Engineer: The target is a DUF3577 domain-containing protein from Pseudomonadota.

Target sequence: MSESKFYDLHVTGLGYLNRVRLVKPRKGDEFLACSISALRGEWSADGSIKPDYTRFDVRVYGQEAIKAIEMLKPHGDEKRKIMIQFKLGDVYPEVFSYEKDTQYHKKGDTGVMIKGRLLKIAKAWVDGSPVMLPTLASDEEALAAAGGE

Starting minibinder: MELSDKEILKIFYRVAVARAAAEEGRDPASFTPEEAKAAFDETDEEIDREFIEEYGDPEELNAFWR

Folding the sequences together gives this model.
């Protein structure tokens, strides 16, 4: 069978989903992208450990992940809080130079963006309420199409 | 070690309270349920604002994709 093969460099975690958007590169087809602020480190029940975050900007990869992100995007456009349990693939750092002064860095300073692919959203919450994520060729898709008439 | 939806939601609440408590110089145990809910509701906006401060607006962010 002719299928893509990967080395399965995966990162899984919990985080906040933001910046779902369509990217139009100079070459190639447009694609969905999103940003994830992933919780990093230890937490405690009493809240004594301040959380850290690792930020990613990723391309949404595969039909199942695309459908999940498309369902979540309207909630984010309405400024609702989206939390996810995610799986990323093939993450890598990209070094860049800042193009502008800000209160946190100067033009020409070096920054790092961690890029990769969003492979799966296993669970999602909108404003603290769990949501059902679509699956490929599901009855939900058939029902939604029928209801749209 | 699969956590339930309810257990994960509790983690997000506790993380939000820990962040807010540190910013306010308060004991996390002093947060009422109403204050914990407010911290939970506000955390995403704060995290997204920090993202913008570090990486710029969406067009600048899109420049990282070829």
């Amino acid at each position: 069978m002719s299928e893509s093969k990967f080395y399965d460099l995966h990162v899984t975690g919990l985080g906040y989903l933001n910046r779902v958007r369509l990217v139009k590169p100079r070459k190639g087809d447009e694609f969905l992208a999103c940003s994830i602020s992933a919780l990093r480190g230890e937490w405690s029940a009493d809240g004594s450990i301040k959380p850290d975050y690792t930020r990613f900007d990723v391309r949404v990869y595969g039909q199942e992940a695309i459908k999940a992100i498309e369902m979540l995007k309207p909630h984010g456009d309405e400024k609702r809080k989206i939390m996810i349990q995610f799986k990323l693939g093939d993450v890598y750092p990209e070094v860049f130079s800042y193009e502008k002064d800000t209160q946190y860095h100067k033009k020409g300073d070096t920054g790092v963006m961690i890029k990769g692919r969003l492979l799966k959203i296993a669970k999602a919450w909108v404003d603290g309420s769990p949501v059902m994520l679509p699956t490929l060729a599901s009855d939900e898709e058939a029902l939604a199409a029928a209801g749209g008439e | 070690m699969e956590l339930s939806d309810k257990e994960i939601l509790k983690i997000f609440y506790r993380v939000a309270v820990a962040r807010a408590a540190a910013e306010e110089g308060r004991d996390p145990a002093s947060f009422t349920p109403e204050e914990a809910k407010a911290a939970f509701d506000e955390t995403d906006e704060e995290i997204d604002r920090e993202f913008i401060e570090e990486y710029g607006d969406p067009e600048e962010l899109n420049a990282f994709w070829r």

Every structure and outcome here is a computed view of the interface, with no laboratory measurement behind it.

The first mutant is A18I/L61G/W65E. Binder A18 touches target G47, L61 meets target R21 and D57, and W65 lies against target V23, F31 and K115 while hydrogen-bonding to D57. Is the predicted effect on affinity enhancing, neutral or detrimental?

Analyst: Detrimental, with no reliable bound structure emerging. Losing two hydrophobic side chains and putting a negative charge near target D57 are plausible causes.

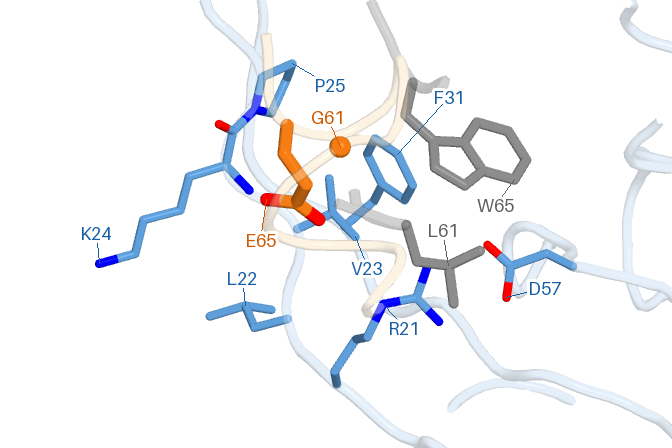
W65E and L61G, overlaid on the earlier pose near target R21, F31 and D57, with old side chains gray, new ones orange and target residues blue. Dashes in these pictures mark polar contacts in a single prediction; the text counts only contacts that most of the models share.

Engineer: In L9F/I47V/E53K, the original residues touch target G128, Y16 and Y53, and Y104, respectively. Is this predicted to harm or help the complex?

Analyst: Neither, so the starting design remains the parent sequence. F9 and K53 keep their partners, though the hydrogen bond to target Y104 goes. The shorter V47 reaches only target Y53.

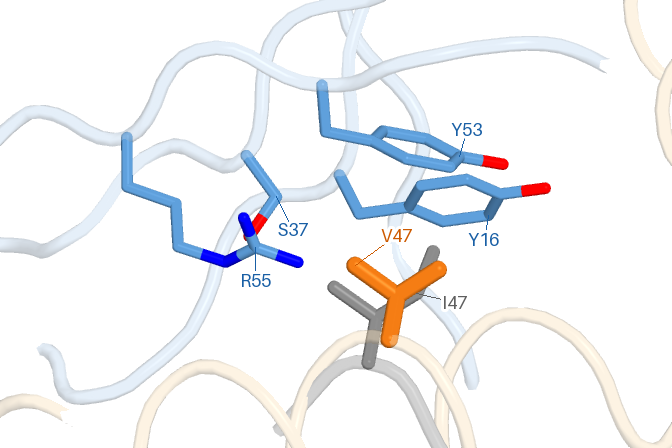
I47V near target Y16 and Y53.

Engineer: Next is I8V/R14G/F51V/N62D. I8 touches target L14 and W125, R14 target W43, and F51 target R19, S35, R55 and M113. N62 hydrogen-bonds to target R21. Is this a stronger predicted partner?

Analyst: No, an equivalent one, in a shifted pose. The three smaller residues lose packing, but D62 forms salt bridges with target R19 and R21, which may compensate.

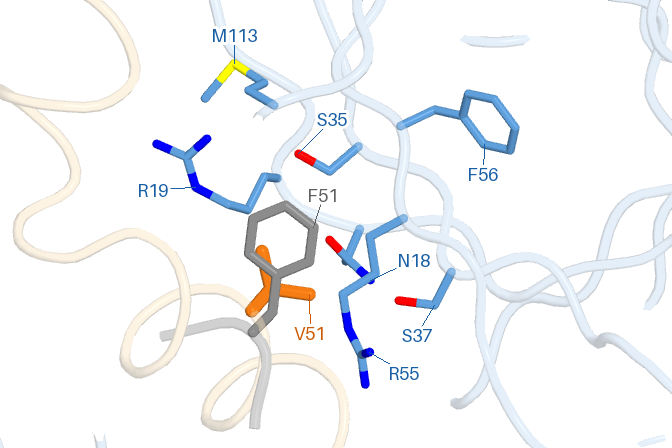
F51V near target R19, R55 and M113.

Engineer: How would you classify the predicted effect of I8L/I11L/F40Q/E53Y? I8 rests on target L14 and W125, I11 on target W43, and F40 on target K81, M83 and G128. E53 hydrogen-bonds to target Y104.

Analyst: Detrimental. The model cannot place this mutant with confidence, so no single change can be blamed.

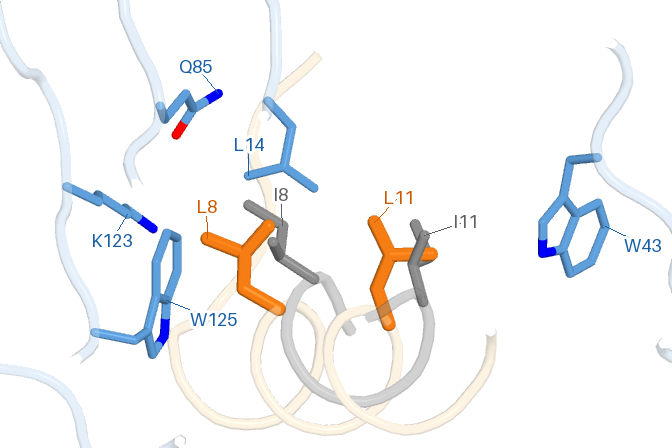
I8L and I11L near target L14, W43 and W125.

Engineer: Does D44Y/F64L harm or help in the model? D44 touches target Y16 and K81 and hydrogen-bonds to N18. F64 lies on target E94, F96 and K115.

Analyst: It helps greatly and becomes the parent sequence. Y44 keeps those contacts, packs against target N18 and I82, and hydrogen-bonds to the backbone of L17 and I82. L64 sits on target F96 and M113. Tyrosine's long reach and polar tip probably suit this site, though the changes share the credit.

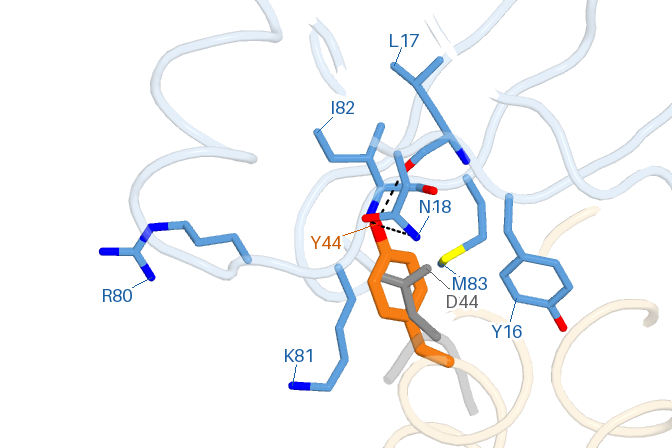
D44Y near target Y16, L17, N18 and I82.

Engineer: Is I47G/E54Y/W65H predicted to be a stronger partner? I47 packs against target Y16 and Y53, E54 hydrogen-bonds to target Y98, and W65 covers the target's V23 and F31 patch.

Analyst: No, a far weaker one, without a dependable pose. Glycine removes packing and tends to destabilize helices, while histidine offers less nonpolar surface than tryptophan. Either could contribute.

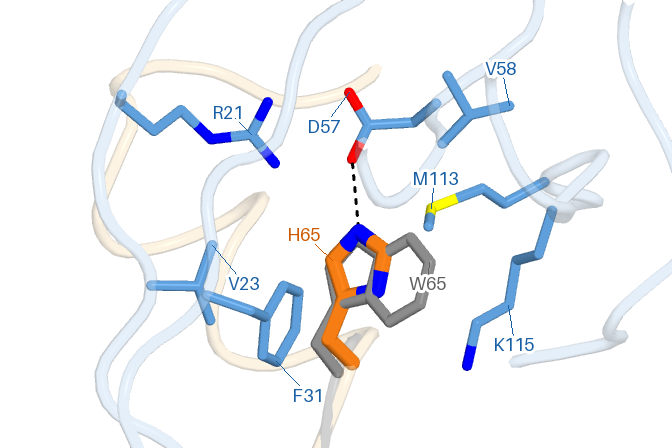
W65H near target V23, F31 and D57.

Engineer: In D5L/P28N/E50Y, D5 and E50 start with salt bridges to target K123 and R55, and P28 touches target G47. What is the expected effect on affinity?

Analyst: Strongly detrimental, and the binding position is uncertain. Neither replacement for the acidic residues can form a salt bridge, which is a likely cost.

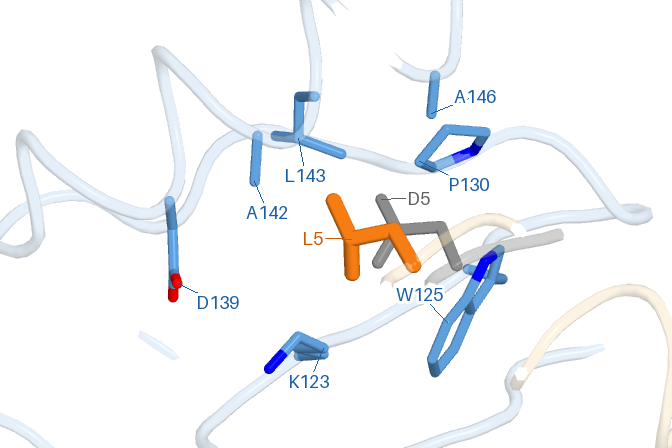
D5L near target K123, W125 and P130.

Engineer: P58 has no consistent target contact. Is P58E predicted to be harmful or helpful?

Analyst: Helpful, and it is carried forward. E58 packs against target R21, as binder N62 now does too. An acidic residue plausibly suits this arginine-rich area, although no salt bridge appears.

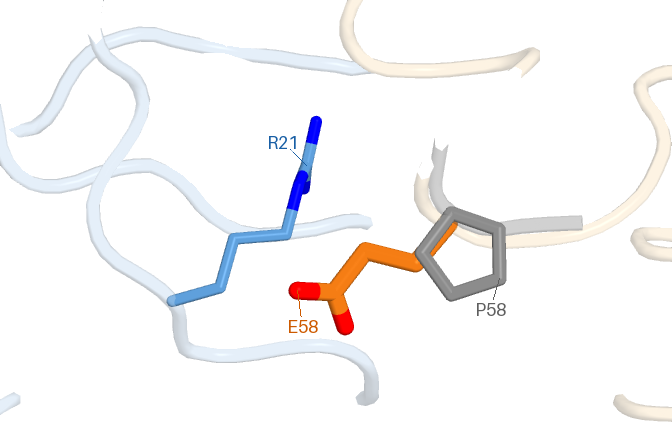
P58E beside target R21.

Engineer: Does R19I/E60D/L61I make a stronger partner in the model? Binder R19 only grazes target P51 and Y53, E60 pairs with target K100, and L61 touches target R21 and D57.

Analyst: Yes, and it becomes the parent sequence. I19 packs against target K50 and P51, D60 preserves the salt bridge, and I61 meets target R19 and D57. Closer nonpolar contact at binder position 19 may contribute.

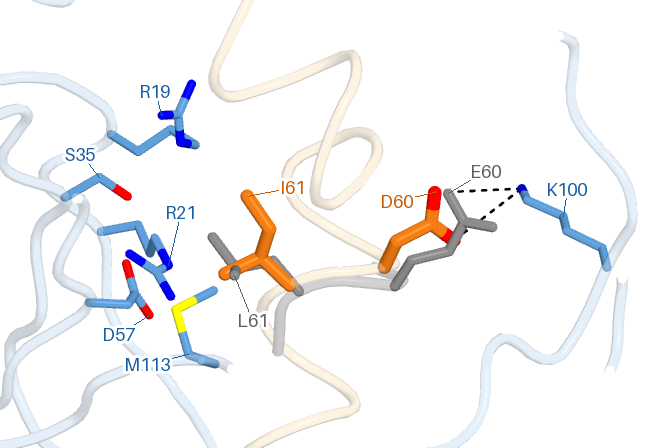
L61I and E60D near target R19, D57 and K100.

Engineer: Classify the predicted effect of F12Y/E50M/L64V. F12 nestles among target L14, G15, Y16, L39, M83 and W125. E50 pairs with target R55, and L64 touches target F96 and M113.

Analyst: Strongly detrimental. Y12 leaves target L14 and L39 and hydrogen-bonds to the backbone of K81, M83 and W125. M50 loses the salt bridge, while V64 keeps its partners. The new hydroxyl may draw the ring out of its hydrophobic seat.

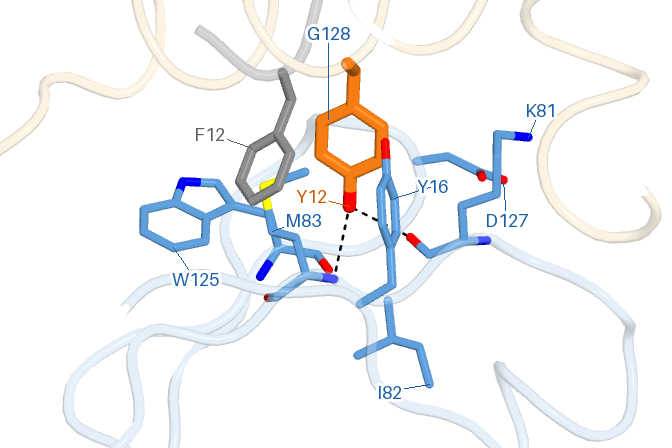
F12Y near target K81, M83 and W125.

Engineer: Is Y44W/E58D expected to harm or help? Y44 hydrogen-bonds to target L17, N18 and I82, and E58 rests against target R19 and R21.

Analyst: It harms considerably. W44 still packs on target Y16, N18 and K81 but makes none of those hydrogen bonds, while D58 gains a salt bridge to target R19. This suggests that tyrosine's hydroxyl matters more than aromatic bulk.

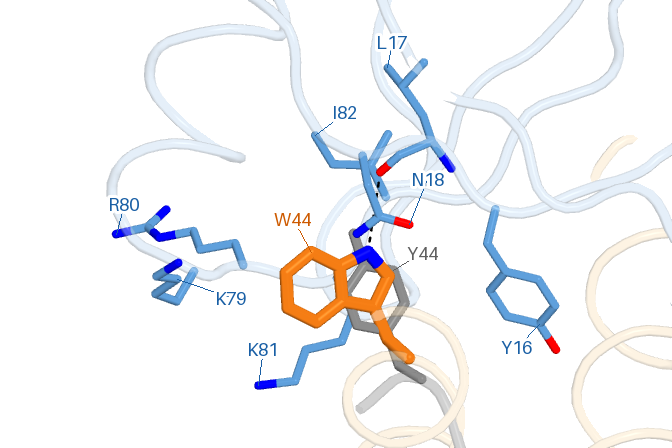
Y44W near target L17, N18 and I82.

Engineer: I47 lies against target Y16 and Y53. Is I47A alone a stronger predicted partner?

Analyst: No, a weaker one. Alanine touches both rings but presumably covers less of them. That fits valine being tolerated and glycine faring badly, although both came with other changes.

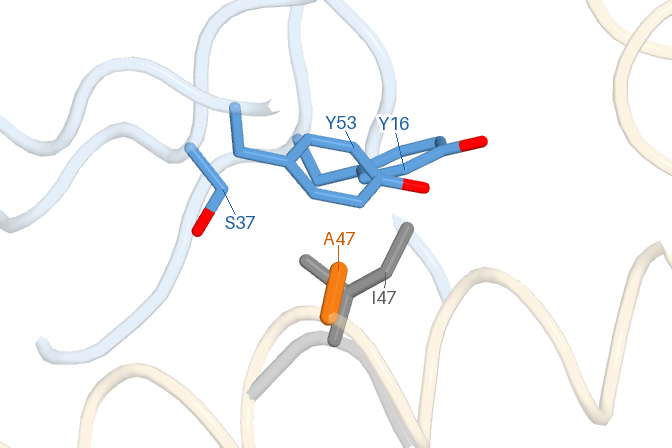
I47A near target Y16 and Y53.

Engineer: What is the predicted effect of F12Y/E53D? F12 fills the target pocket around L14, L39 and M83, and E53 hydrogen-bonds to target Y104 and H105.

Analyst: Strongly detrimental. Y12 again trades target L14 and L39 for backbone hydrogen bonds, and D53 keeps only packing against target Y104. The repeat casts suspicion on F12Y without isolating it. Extra hydrogen bonds need not repay lost packing.

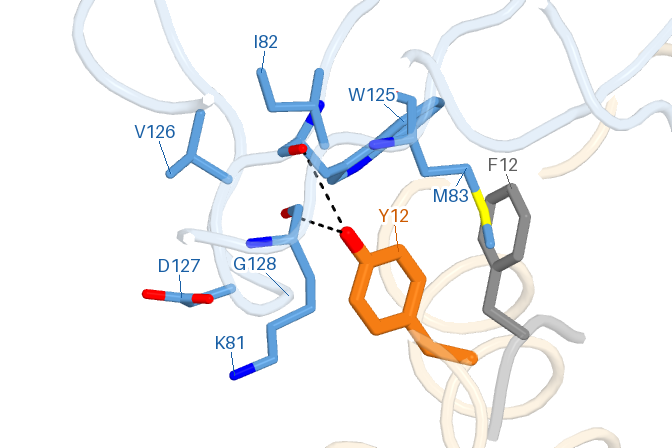
F12Y near target M83, W125 and G128.

Engineer: P28, in a binder loop, touches target G47. Does P28D harm or help in the model?

Analyst: It harms. D28 keeps that contact, so the contacts don't explain the result. Proline may help by stiffening the loop.

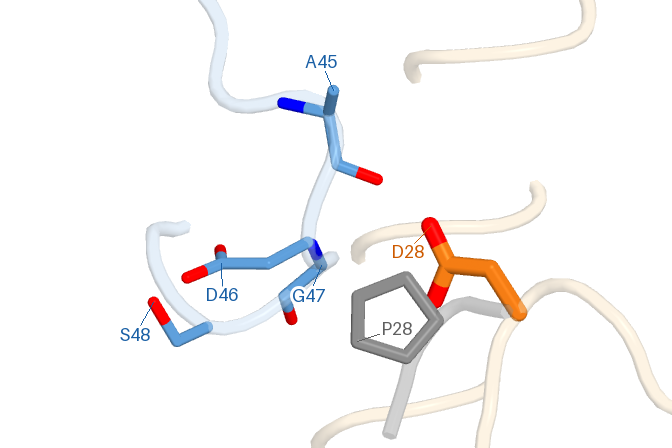
P28D near target D46 and G47.

Engineer: Is E54G/N62L/L64Y expected to bind more strongly? E54 hydrogen-bonds to target Y98 and H105, N62 to target R21, and L64 to the backbone of target K115, while also packing on F96 and M113.

Analyst: No, much more weakly. G54 retains only a backbone bond to target Y98, and L62 and Y64 pack without their hydrogen bonds. Binder D60 also nears the like-charged target E99. These costs probably add up.

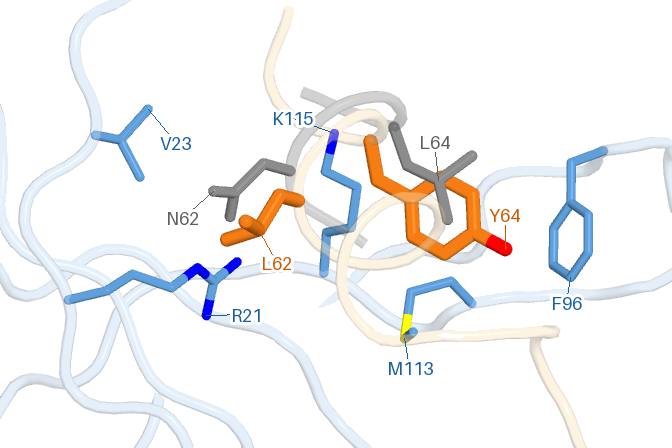
L64Y and N62L near target R21, F96 and K115.

Engineer: Classify the predicted effect of A22E/F40N/E45D/E53A. A22 skims target K50, F40 touches target M83 and G128, E45 has no stable partner, and E53 hydrogen-bonds to target Y104 and H105.

Analyst: Enhancing, making this the parent sequence. E22 has no lasting contact, N40 keeps target M83, and D45 forms a salt bridge with target K81. The backbone of A53 hydrogen-bonds to target T102, Q103 and Y104, and binder E50 switches from target R55 to Y104. A small side chain may let that target loop approach, though four changes share the gain.

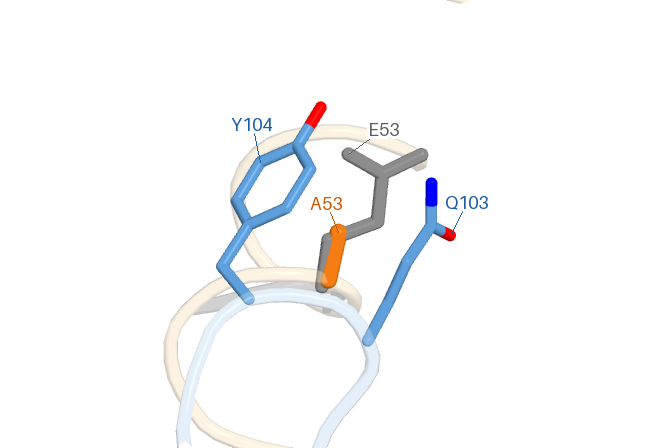
E53A beside target Q103 and Y104.

Engineer: Is D41E/F51I/E58L predicted to harm or help? D41 touches target K81, F51 spans target R19, S35, R55, F56 and M113, and E58 meets target R19 and R21.

Analyst: It harms. E41 and L58 keep their partners, but I51 loses target S35, F56 and M113, and binder D48 loses its salt bridge to target R19. Valine at 51 was tolerated earlier alongside N62D, so the cost may depend on context or on removing the charge at 58.

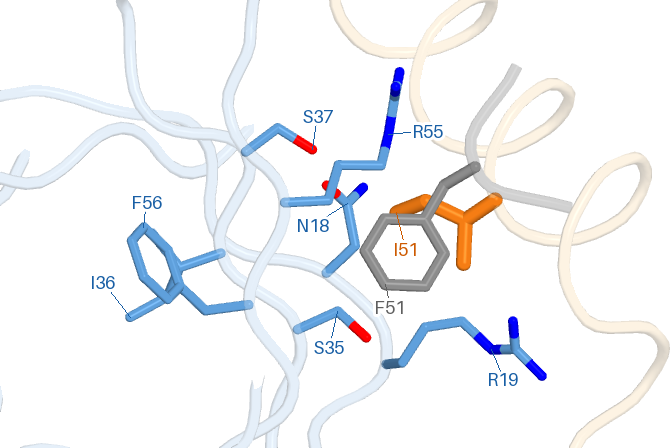
F51I near target R19, S35, R55 and F56.

Engineer: Binder Y55 packs against target R55, F96, V112 and M113 and hydrogen-bonds to the V112 backbone. Is Y55W a stronger predicted partner?

Analyst: No, a weaker one. The hydrogen bond survives, but packing on target F96 and V112 goes, and binder F51 loses target F56 and M113. The larger ring probably fits poorly and disturbs its neighbor.

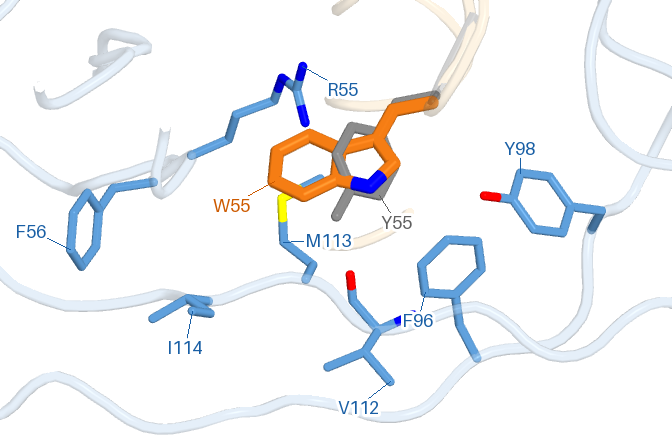
Y55W near target R55, F96, V112 and M113.

Engineer: What is the expected effect of F12I/E46A/I52E? F12 occupies its hydrophobic pocket, E46 has no regular target contact, and I52 brushes target R19.

Analyst: Strongly detrimental. I12 reaches only target M83, and binder I11 loses target L14, while positions 46 and 52 remain peripheral. Isoleucine likely cannot fill the space the flat ring did.

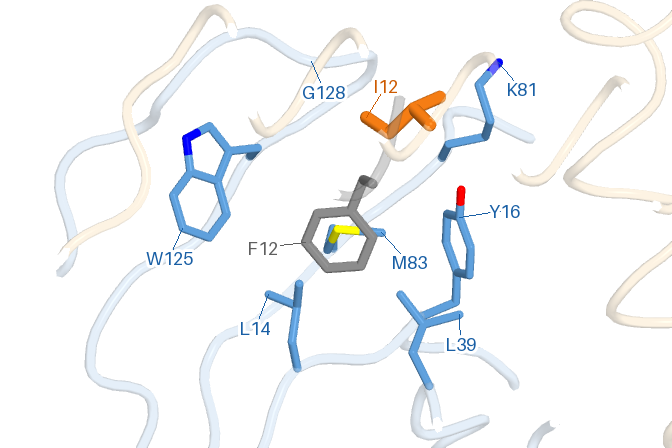
F12I near target L14, L39, M83 and W125.

Engineer: Which design comes out best overall?

Analyst: The parent sequence carrying R19I/A22E/F40N/D44Y/E45D/E53A/P58E/E60D/L61I/F64L. It is predicted to bind far better than the start, with a confidently modelled interface.

Final sequence: MELSDKEILKIFYRVAVAIAAEEEGRDPASFTPEEAKAANDETYDEIDREFIAEYGDEEDINALWR

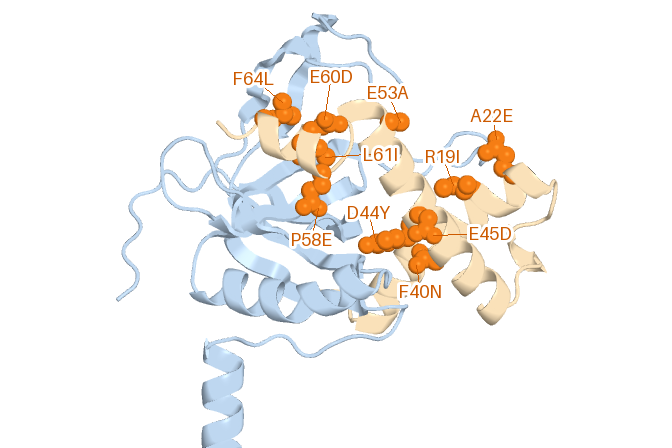
The final complex, with the target pale blue, the binder pale orange and side chains that differ from the start as orange spheres.

Engineer: What does this target want from a binder?

Analyst: The predictions favor well-fitted aromatic side chains along its strands. Binder F12 fills the hydrophobic pocket around target L14, L39 and M83, and Y44 combines packing with hydrogen bonds to target L17, N18 and I82. Binder F51 and Y55 cover target R55 and M113, and W65 covers target V23 and F31. A branched hydrophobic residue at 47 suits target Y16 and Y53.

Around these, the favored design sets acidic binder residues at 5, 45, 48, 58 and 60 against target K123, K81, R19, R21 and K100, respectively. It also has alanine at 53 beside the target's Y104 loop and keeps proline at 28.

The single changes argue against alanine at 47, aspartate at 28 and tryptophan at 55. With less certainty, since they came in combinations, the predictions also disfavor tyrosine or isoleucine at 12, tryptophan at 44, smaller polar residues at 65, and glycine at contact positions in the second and third helices.